Mutating a nanobody against arsenate reductase

One lysine on the target, a bacterial arsenate reductase, has much of the starting nanobody's CDR3 loop gathered around it. The rest of this mostly helical site mixes charged and polar side chains with leucines and a methionine. All structures and binding changes described here are computed, and none has been confirmed by measurement.

Target sequence: MPQVQFIHYPKCSTCRNAKKYIESKGFQVQERHIVDEPLNKQELRDLIAKSGLDIRKWFNTSGQKYRELGLKDKIGSMSEDELITLLVSDGMLVKRPVIRYGDRVTVGFKQEAVDQVLQA

Starting nanobody sequence: EVQLVESGGGLVQPGGSLTLSCAASGFTFSTYALAWYRQAPGKKRELVAYIMTGGGTIYMKSVKGRFTISRDNAKNSVYLQMNSLRAEDTAVYYCAALSLTSDDDYWGQGTLVTVSS

Predicted structure:
């Protein structure tokens, strides 16, 4: 039974659209709430490594918390360890959905990127 | 034994100032990021200010320009200078030490700040 790990904020329309897309491809989603079931640092490091993406792409840059903390001017000079610590401190800073299938991970919803993650 | 002990809270008039202190022991202070959080009763805890191991700082927008976080690694202490206090700043303030490399984060018990005429 193909299951996809799906870390999301349920009220986010992008997350709802991504879930529908994944299910339309014949996959079941295993949902995890980004705020109520937060990632720890070890989990986040593993997911980022599997994504192959720069850690700065893991920030929800359109989010209110990101703007409230003024992170646009700060994240370019922070170390990866500092960025991990900040992302774990508030799940609303994390870009969503986080989609994992096996050893492949992506964040956000771009259909091409999701297709690559789901590819057997 | 790890301890983080906040002090300096109290009752202050609007426009007034307070300095919060947090004394730490039981861990290698210089390798942790330090933060002040606050929580009003029945409300979500929120990050107020964050200071990195290298001294860089992040402030929530509503306190930037009024509050200053600083650290003294020789004294194992982190401070929050709070100026131009407003009623909205009333909360229990918590000191936190955040590991950069592990999930071993530490929290103080909190100190109450009340801003009221």
């Amino acid at each position: 039974m193909p299951q996809v790990q799906f870390i999301h904020y349920p009220k986010c329309s992008t997350c709802r659209n991504a879930k529908k897309y994944i299910e339309s491809k014949g996959f079941q989603v295993q949902e995890r709430h980004i705020v109520d079931e937060p990632l720890n640092k070890q989990e986040l490091r593993d997911l980022i490594a599997k994504s192959g993406l720069d850690i700065r792409k893991w920030f929800n840059t359109s989010g209110q918390k990101y703007r409230e903390l003024g992170l646009k001017d700060k994240i370019g000079s922070m170390s990866e360890d500092e960025l991990i610590t900040l992302l774990v401190s508030d799940g609303m800073l994390v870009k969503r959905p986080v989609i994992r299938y096996g050893d492949r991970v992506t964040v956000g919803f771009k259909q091409e990127a999701v297709d690559q993650v789901l590819q057997a | 034994e790890v301890q983080l002990v906040e002090s300096g809270g109290g009752l202050v008039q609007p426009g007034g100032s307070l300095t919060l202190s947090c004394a730490a022991s039981g861990f290698t202070f210089s390798t942790y990021a330090l933060a002040w959080y606050r929580q009003a009763p029945g409300k979500k805890r929120e990050l107020v200010a964050y200071i990195m191991t290298g001294g860089g700082t992040i402030y929530m927008k509503s306190v930037k320009g009024r509050f200053t976080i600083s650290r003294d690694n020789a004294k194992n202490s982190v401070y929050l200078q709070m100026n131009s206090l407003r009623a909205e700043d009333t909360a229990v303030y918590y000191c936190a030490a955040l590991s950069l490399t592990s999930d071993d984060d530490y929290w103080g018990q909190g100190t109450l700040v009340t801003v009221s005429s």

Numbering runs sequentially along each chain and follows no antibody scheme. At the start, the binder's CDR3 meets target K41, R45, E82 and T85, its CDR2 lies against target L69, L71, K74, M78 and E82, and its framework touches target E68 and L69. Each trial mutates the best binder so far, called the parent.

Trial 1. Q: What consequence are T53R, I58F and T101D predicted to have for binding? A: It becomes much weaker. In the parent, binder I58 rests against target L69, L71, K74 and M78, while the two threonines only graze the target. The variant cannot be placed reliably. A rigid phenyl ring may fit that patch poorly, but the two new charges could also be responsible.

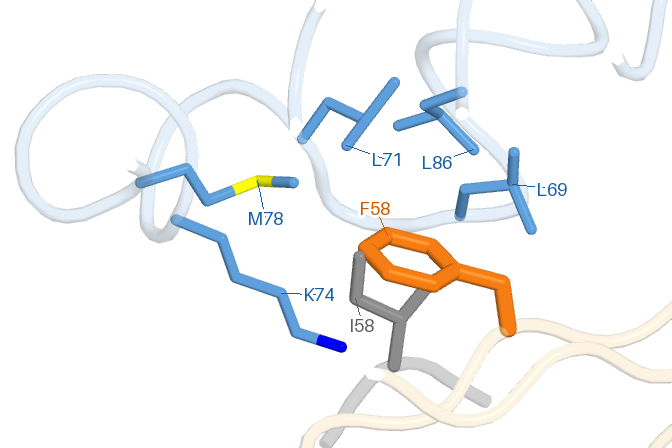
Binder I58F beside target L69, L71, K74, M78 and L86, with the old side chain gray, the new one orange and target residues blue. In every panel, a dashed line is a polar contact in that particular model; a bond that most other predictions lack is treated as absent in the text.

Trial 2. Q: Are T57A and L98F expected to weaken or strengthen the association? A: Weaken it, greatly. The parent's T57 hydrogen-bonds to target K74 through its backbone, and its L98 leans on target T85. No dependable complex emerges for the variant. Since alanine can offer the same backbone bond, the bulkier residue at 98 is the likelier cause.

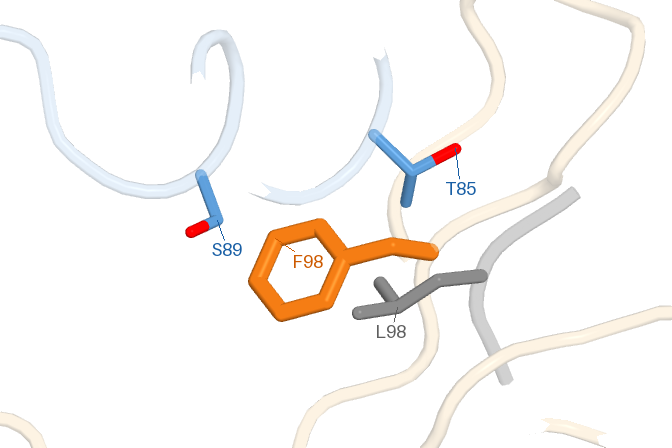
Binder L98F beside target T85 and S89.

Trial 3. Q: True or false: relative to the parent, Y59E, S99K and L100N are predicted to favor binding. A: False; they strongly disfavor it, and the binder's position becomes uncertain. The parent's Y59 lies near target E68 and its S99 backbone bonds to target K41, so both new charges may meet a like charge. Asparagine might also lose the packing of binder L100 against target E82 and T85.

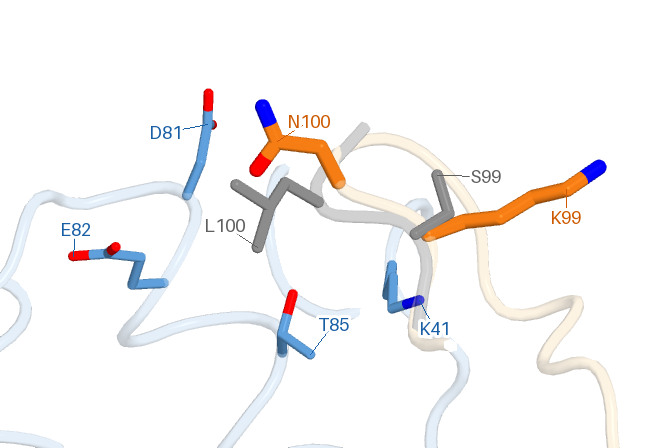
Binder L100N and S99K, laid onto the parent's pose, beside target K41, D81, E82 and T85.

Trial 4. Q: In short, what is the expected effect of I58L, S99G and L100P? A: They are expected to diminish binding. The parent uses the backbone of S99 and L100 to bond with target K41, T85 and R45. Glycine loosens a backbone and proline constrains it, so the loop may change shape, though there is no trustworthy structure to show this.

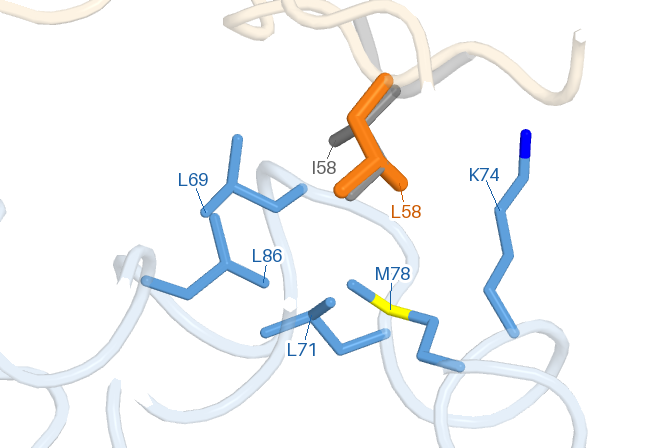
Binder I58L beside target L69, L71, K74, M78 and L86.

Trial 5. Q: Is the variant with L100K and S102W predicted to bind better than the parent, worse, or the same? A: Far worse, with no clear placement on the target. The parent's L100 and S102 make backbone hydrogen bonds to target R45 and K41, respectively. A lysine may be repelled by these positive neighbors, and a tryptophan may crowd the loop.

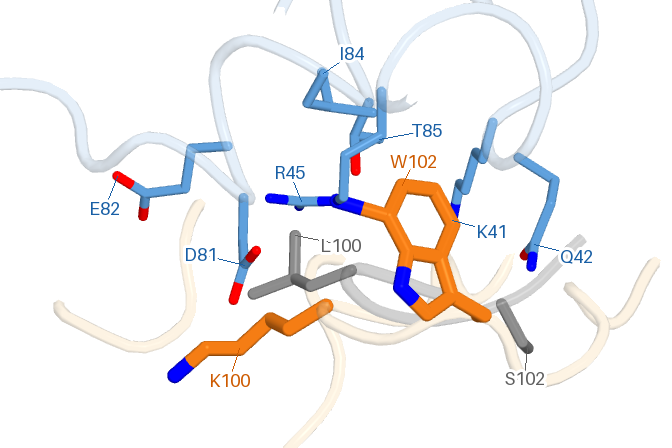
Binder L100K and S102W beside target K41, R45, D81, E82 and T85.

Trial 6. Q: What do I58F, Y59V and S102D do to predicted binding? A: It becomes much weaker. Aspartate might seem a natural partner for target K41, but the parent's S102 reaches that lysine through its backbone, so a salt bridge is not assured. Phenylalanine at binder 58 is shared with trial 1, which makes it a suspect, although the new contacts cannot be established.

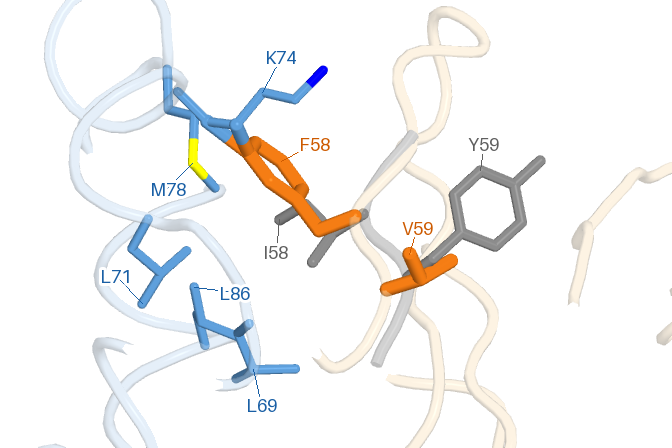
Binder I58F and Y59V beside target L69, L71, K74, M78 and L86.

Trial 7. Q: Do I58V, T101L and S102F weaken or strengthen the modelled association? A: They weaken it sharply, leaving no convincing arrangement of the two chains. Valine takes a carbon away from the binder's contact with the patch around target L71. The other mutations put greasy side chains near target K41, R45 and D81, and either kind of change could be costly.

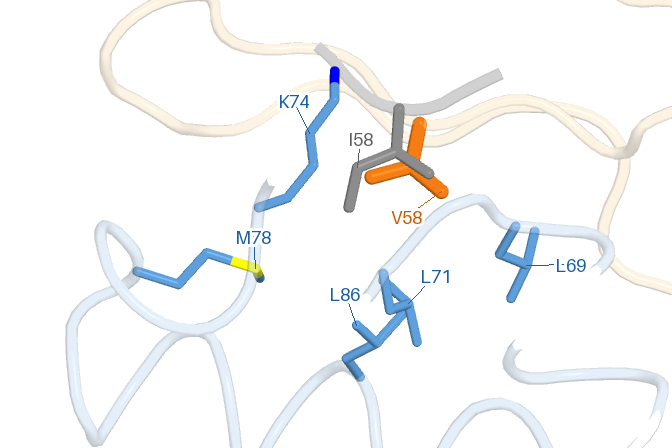
Binder I58V beside target L69, L71, K74, M78 and L86.

Trial 8. Q: True or false: I58L with L100P is expected to favor binding. A: False; the pair disfavors it heavily. The parent's I58 sits against the target's leucine patch, and its L100 against target E82 and T85. Trial 4 has the same pair plus S99G and loses less, so glycine may help the loop accommodate proline. Neither variant is placed well enough to check.

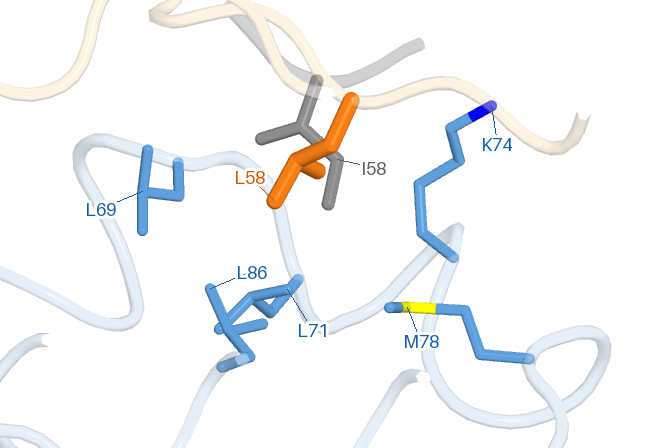
Binder I58L with target L69, L71, K74, M78 and L86 around it.

Trial 9. Q: Briefly, what effect should we expect from Y50E and I58A? A: Binding is expected to diminish greatly, and the complex is poorly defined. Alanine probably cannot span the surface that binder I58 covers. The parent's Y50 skims target E82 and T85, so glutamate there may also bring two negative charges together.

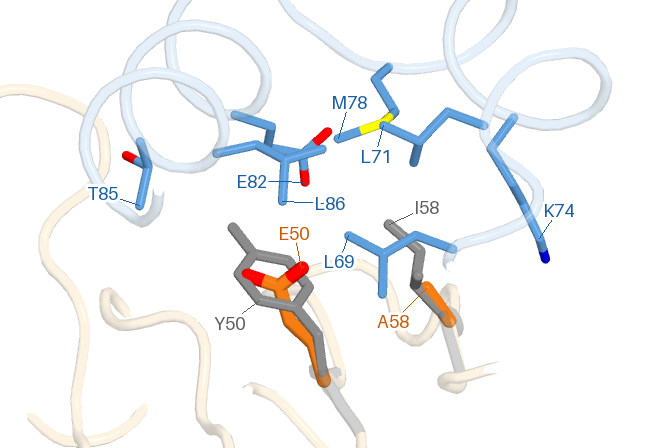
Binder I58A and Y50E, laid onto the parent's pose, beside target L69, L71, K74, M78, E82, T85 and L86.

Trial 10. Q: With A33L, S99N and S102T, is predicted binding better, worse or the same? A: Better, and this variant becomes the parent. Binder A33 has no steady contact, whereas L33 just reaches target T85. Binder N99 and T102 keep the backbone bonds to target K41, although the one from 99 to target T85 goes. Elsewhere, binder Y50 gains a hydrogen bond to target S89. That bond may contribute, but no single mutation can take the credit.

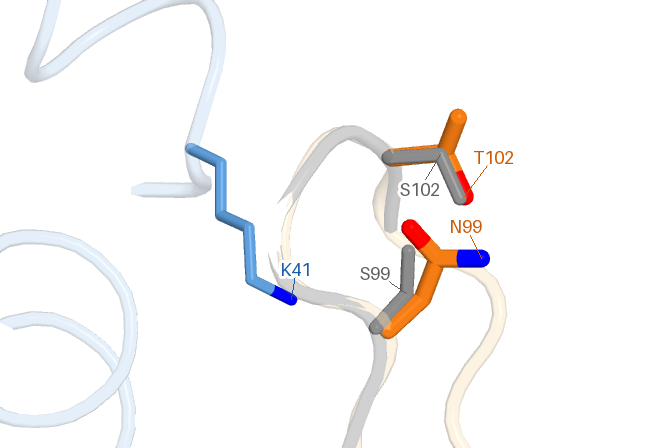
Binder S99N and S102T beside target K41.

Trial 11. Q: What consequence do F29I, I58L and L100I have for computed binding? A: It becomes stronger, and all three are carried forward. Binder L58 keeps target L71 and K74 and trades L69 and M78 for L86. Binder I100 keeps target R45 and D81 but leaves E82, and position 29 has no steady contact before or after. Binder L33 now settles on target T85, and binder T53 bonds to target E82 through both backbone and side chain. Since I58L is acceptable here, proline looks the likelier problem in trials 4 and 8, although the parent differs.

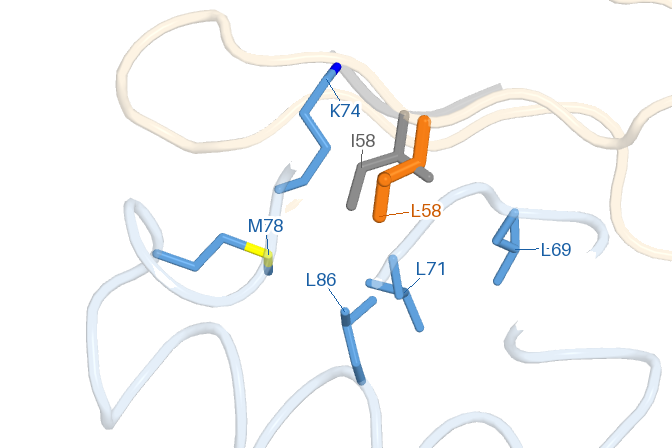
Binder I58L among target L69, L71, K74, M78 and L86.

Trial 12. Q: Are L58E, I100T and T101D predicted to weaken or strengthen the association? A: Weaken it severely, and no reliable geometry is found. Glutamate puts a charge where the parent's L58 meets target L71 and L86, a cost that nearby K74 may not repay. Binder 100 and 101 both lie by target D81, where threonine offers less packing surface and aspartate may be repelled.

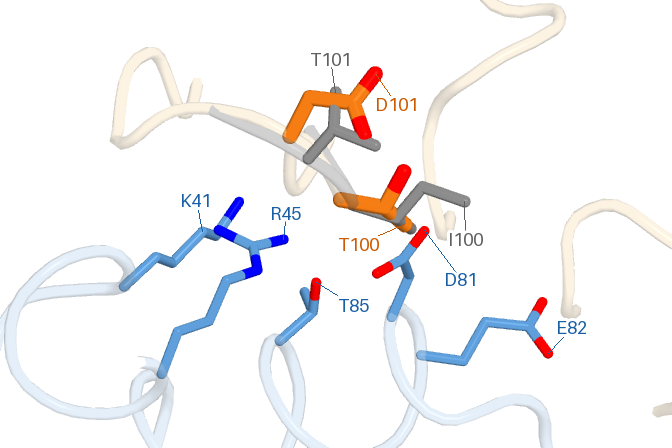
Binder I100T and T101D beside target K41, R45, D81, E82 and T85.

Trial 13. Q: True or false: L33T, Y50M and T101Y would favor binding in the prediction. A: False; they would disfavor it. Binder L33 lies against target T85 and L86, while T33 only brushes E82 and T85. Binder M50 keeps target L86 but loses L69 and, lacking a hydroxyl, the bond to S89. Binder T53 also lets go of target E82, and binder M60 of target K65. New packing between binder Y101 and target D81 apparently does not compensate.

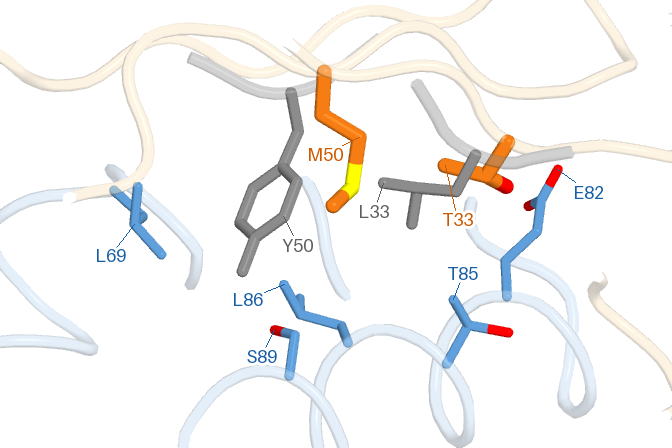
Binder Y50M and L33T beside target L69, E82, T85, L86 and S89.

Trial 14. Q: What is the expected effect of N99S, I100L and T102S on binding? A: Essentially none, and the parent stays. Restoring these starting residues preserves the backbone bonds to target K41 and R45. Binder L100 adds contact with target E82 and T85, while binder D103 loses its packing against target K41. The loop seems to tolerate these conservative swaps because its hydrogen bonds come from the main chain.

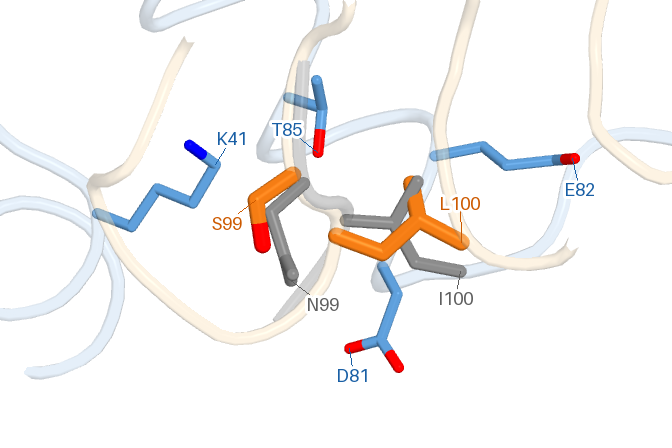
Binder I100L and N99S beside target K41, D81, E82 and T85.

Trial 15. Q: Is the variant with L58I, N99S and I100L modelled as binding better, worse or the same? A: Worse. Binder I58 touches target L69 and M78 again but loses L86, and framework M60 comes away from target K65, E68 and L69. The backbone bonds from binder 99 and 100 survive. Those two mutations also belong to the neutral trial 14, which suggests that leucine suits position 58 better, although the two trials differ at 102 as well.

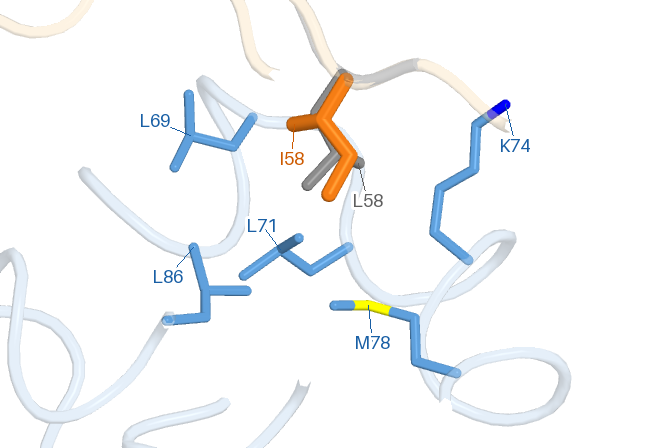
Binder L58I beside target L69, L71, K74, M78 and L86.

Trial 16. Q: What happens to predicted binding with T57A and Y59V? A: It becomes stronger, and both mutations join the parent. Binder A57 keeps the backbone bond to target K74, and V59, like the tyrosine, hardly meets target E68 and L69. Between them, binder L58 gains contact with target M78. Smaller neighbors may let it settle, but their own contacts do not explain the gain.

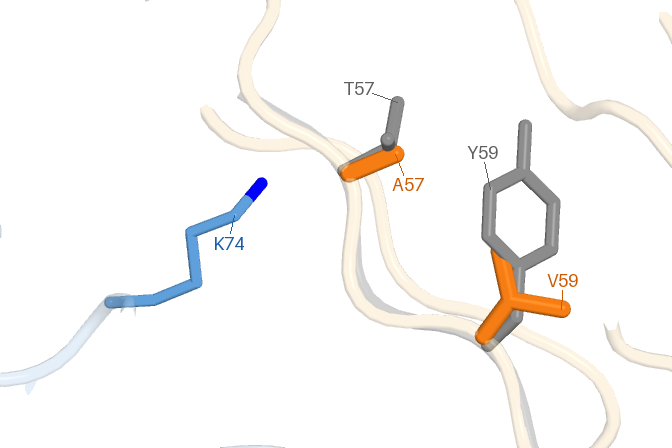
Binder T57A and Y59V with target K74.

Trial 17. Q: Do L98F, I100P and T101N weaken or strengthen the computed association? A: They weaken it greatly. Locally, little explains this: binder F98 still meets target T85, P100 keeps target D81 and adds a backbone bond to R45, and N101 stays peripheral. Farther off, binder L33 loses target L86 and binder L58 loses target L69. An altered CDR3 may therefore disturb nonpolar packing across the interface.

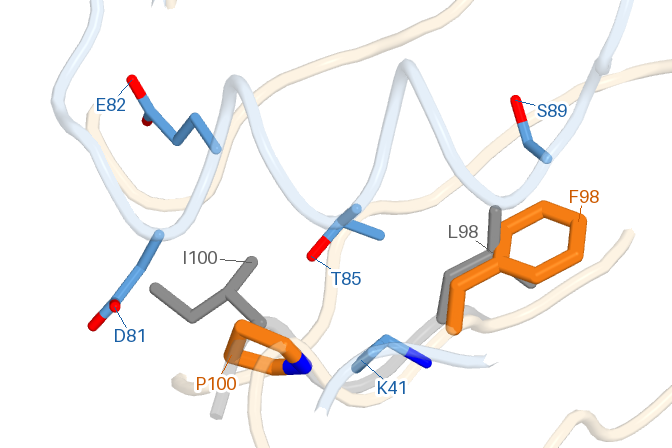
Binder I100P and L98F beside target K41, D81, E82, T85 and S89.

Trial 18. Q: True or false: A57V and L58N are predicted to favor binding. A: False; they disfavor it by a wide margin. Binder V57 keeps the backbone bond to target K74. The parent's L58 covers target L69, L71, K74, M78 and L86, whereas N58 rests only on K74 and bonds to the backbone of L69. Binder L33 loses target T85 and L86, binder Y50 shifts from target L69 to M78, and binder Y37 gains a bond to target S89. The new hydrogen bonds seem a poor exchange for the lost packing.

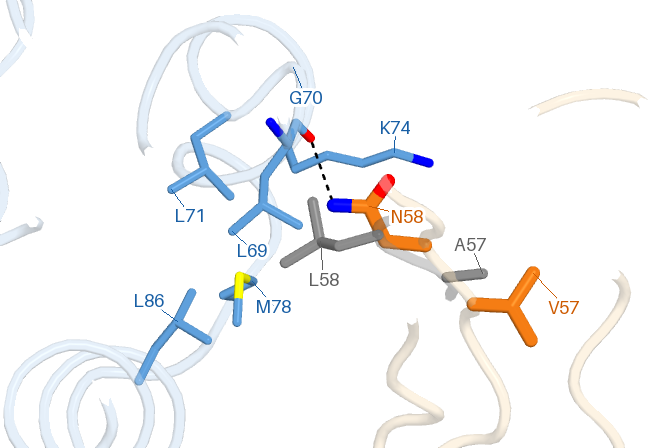
Binder L58N and A57V beside target L69, G70, L71, K74, M78 and L86.

Trial 19. Q: Put briefly, what is the expected effect of M52R, I100N and D105Q? A: Much diminished binding is expected, and the variant finds no well-supported position. The parent's M52 lies on target M78 and E82, its I100 on target D81, and its D105 only grazes target K41. Replacing two nonpolar side chains with a charged and a polar one plausibly does the damage.

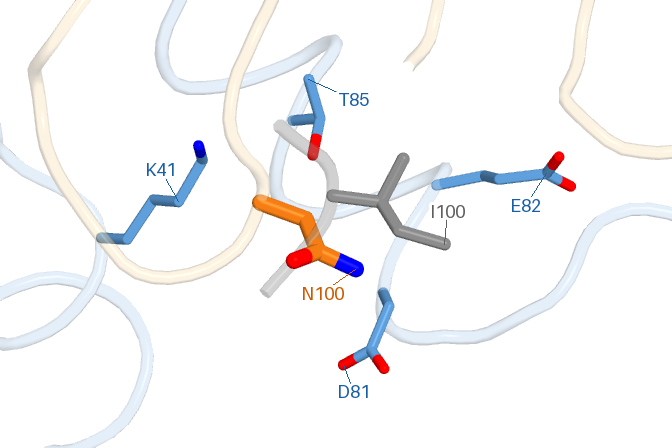
Binder I100N, laid onto the parent's pose, beside target K41, D81, E82 and T85.

The best design is that of trial 16, which is predicted to bind far better than the start and has a confidently modelled interface. It carries F29I, A33L, T57A, I58L, Y59V, S99N, L100I and S102T.

Final sequence: EVQLVESGGGLVQPGGSLTLSCAASGFTISTYLLAWYRQAPGKKRELVAYIMTGGGALVMKSVKGRFTISRDNAKNSVYLQMNSLRAEDTAVYYCAALNITTDDDYWGQGTLVTVSS

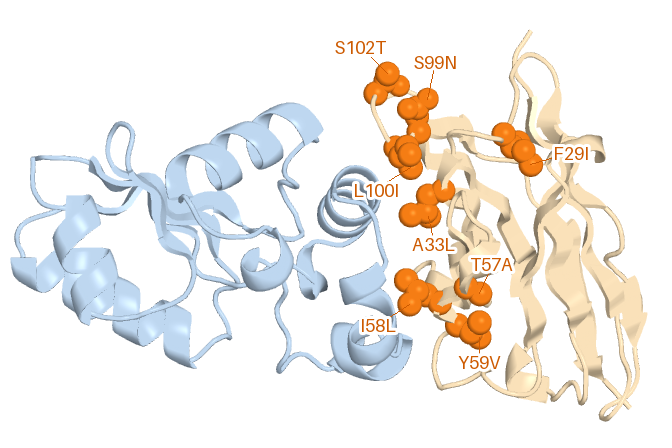
The whole final complex, with the target pale blue, the binder pale orange and side chains that differ from the start as orange spheres.

What, then, does this target want? The predictions favor leucine at binder 58, against target L69, L71, K74, M78 and L86. Around it they favor leucine at 33 for target T85 and L86, tyrosine at 50 to cover the leucines and bond to target S89, methionine at 52 for target M78, and threonine at 53 to bond to target E82. Framework L47, M60 and K61 extend the contact over target K65, E68 and L69. Alanine at 57 and valine at 59 are favored as a pair.

In CDR3, the predictions favor leucine at 98, leucine or isoleucine at 100, and small polar residues at 99 and 102, whose backbones meet target K41. With the caution that every mutation is tested in company, they argue against aromatic, shortened or polar residues at 58, phenylalanine at 98, proline or polar residues at 100, large rings at 102, and new charges near like charges or on the nonpolar patch.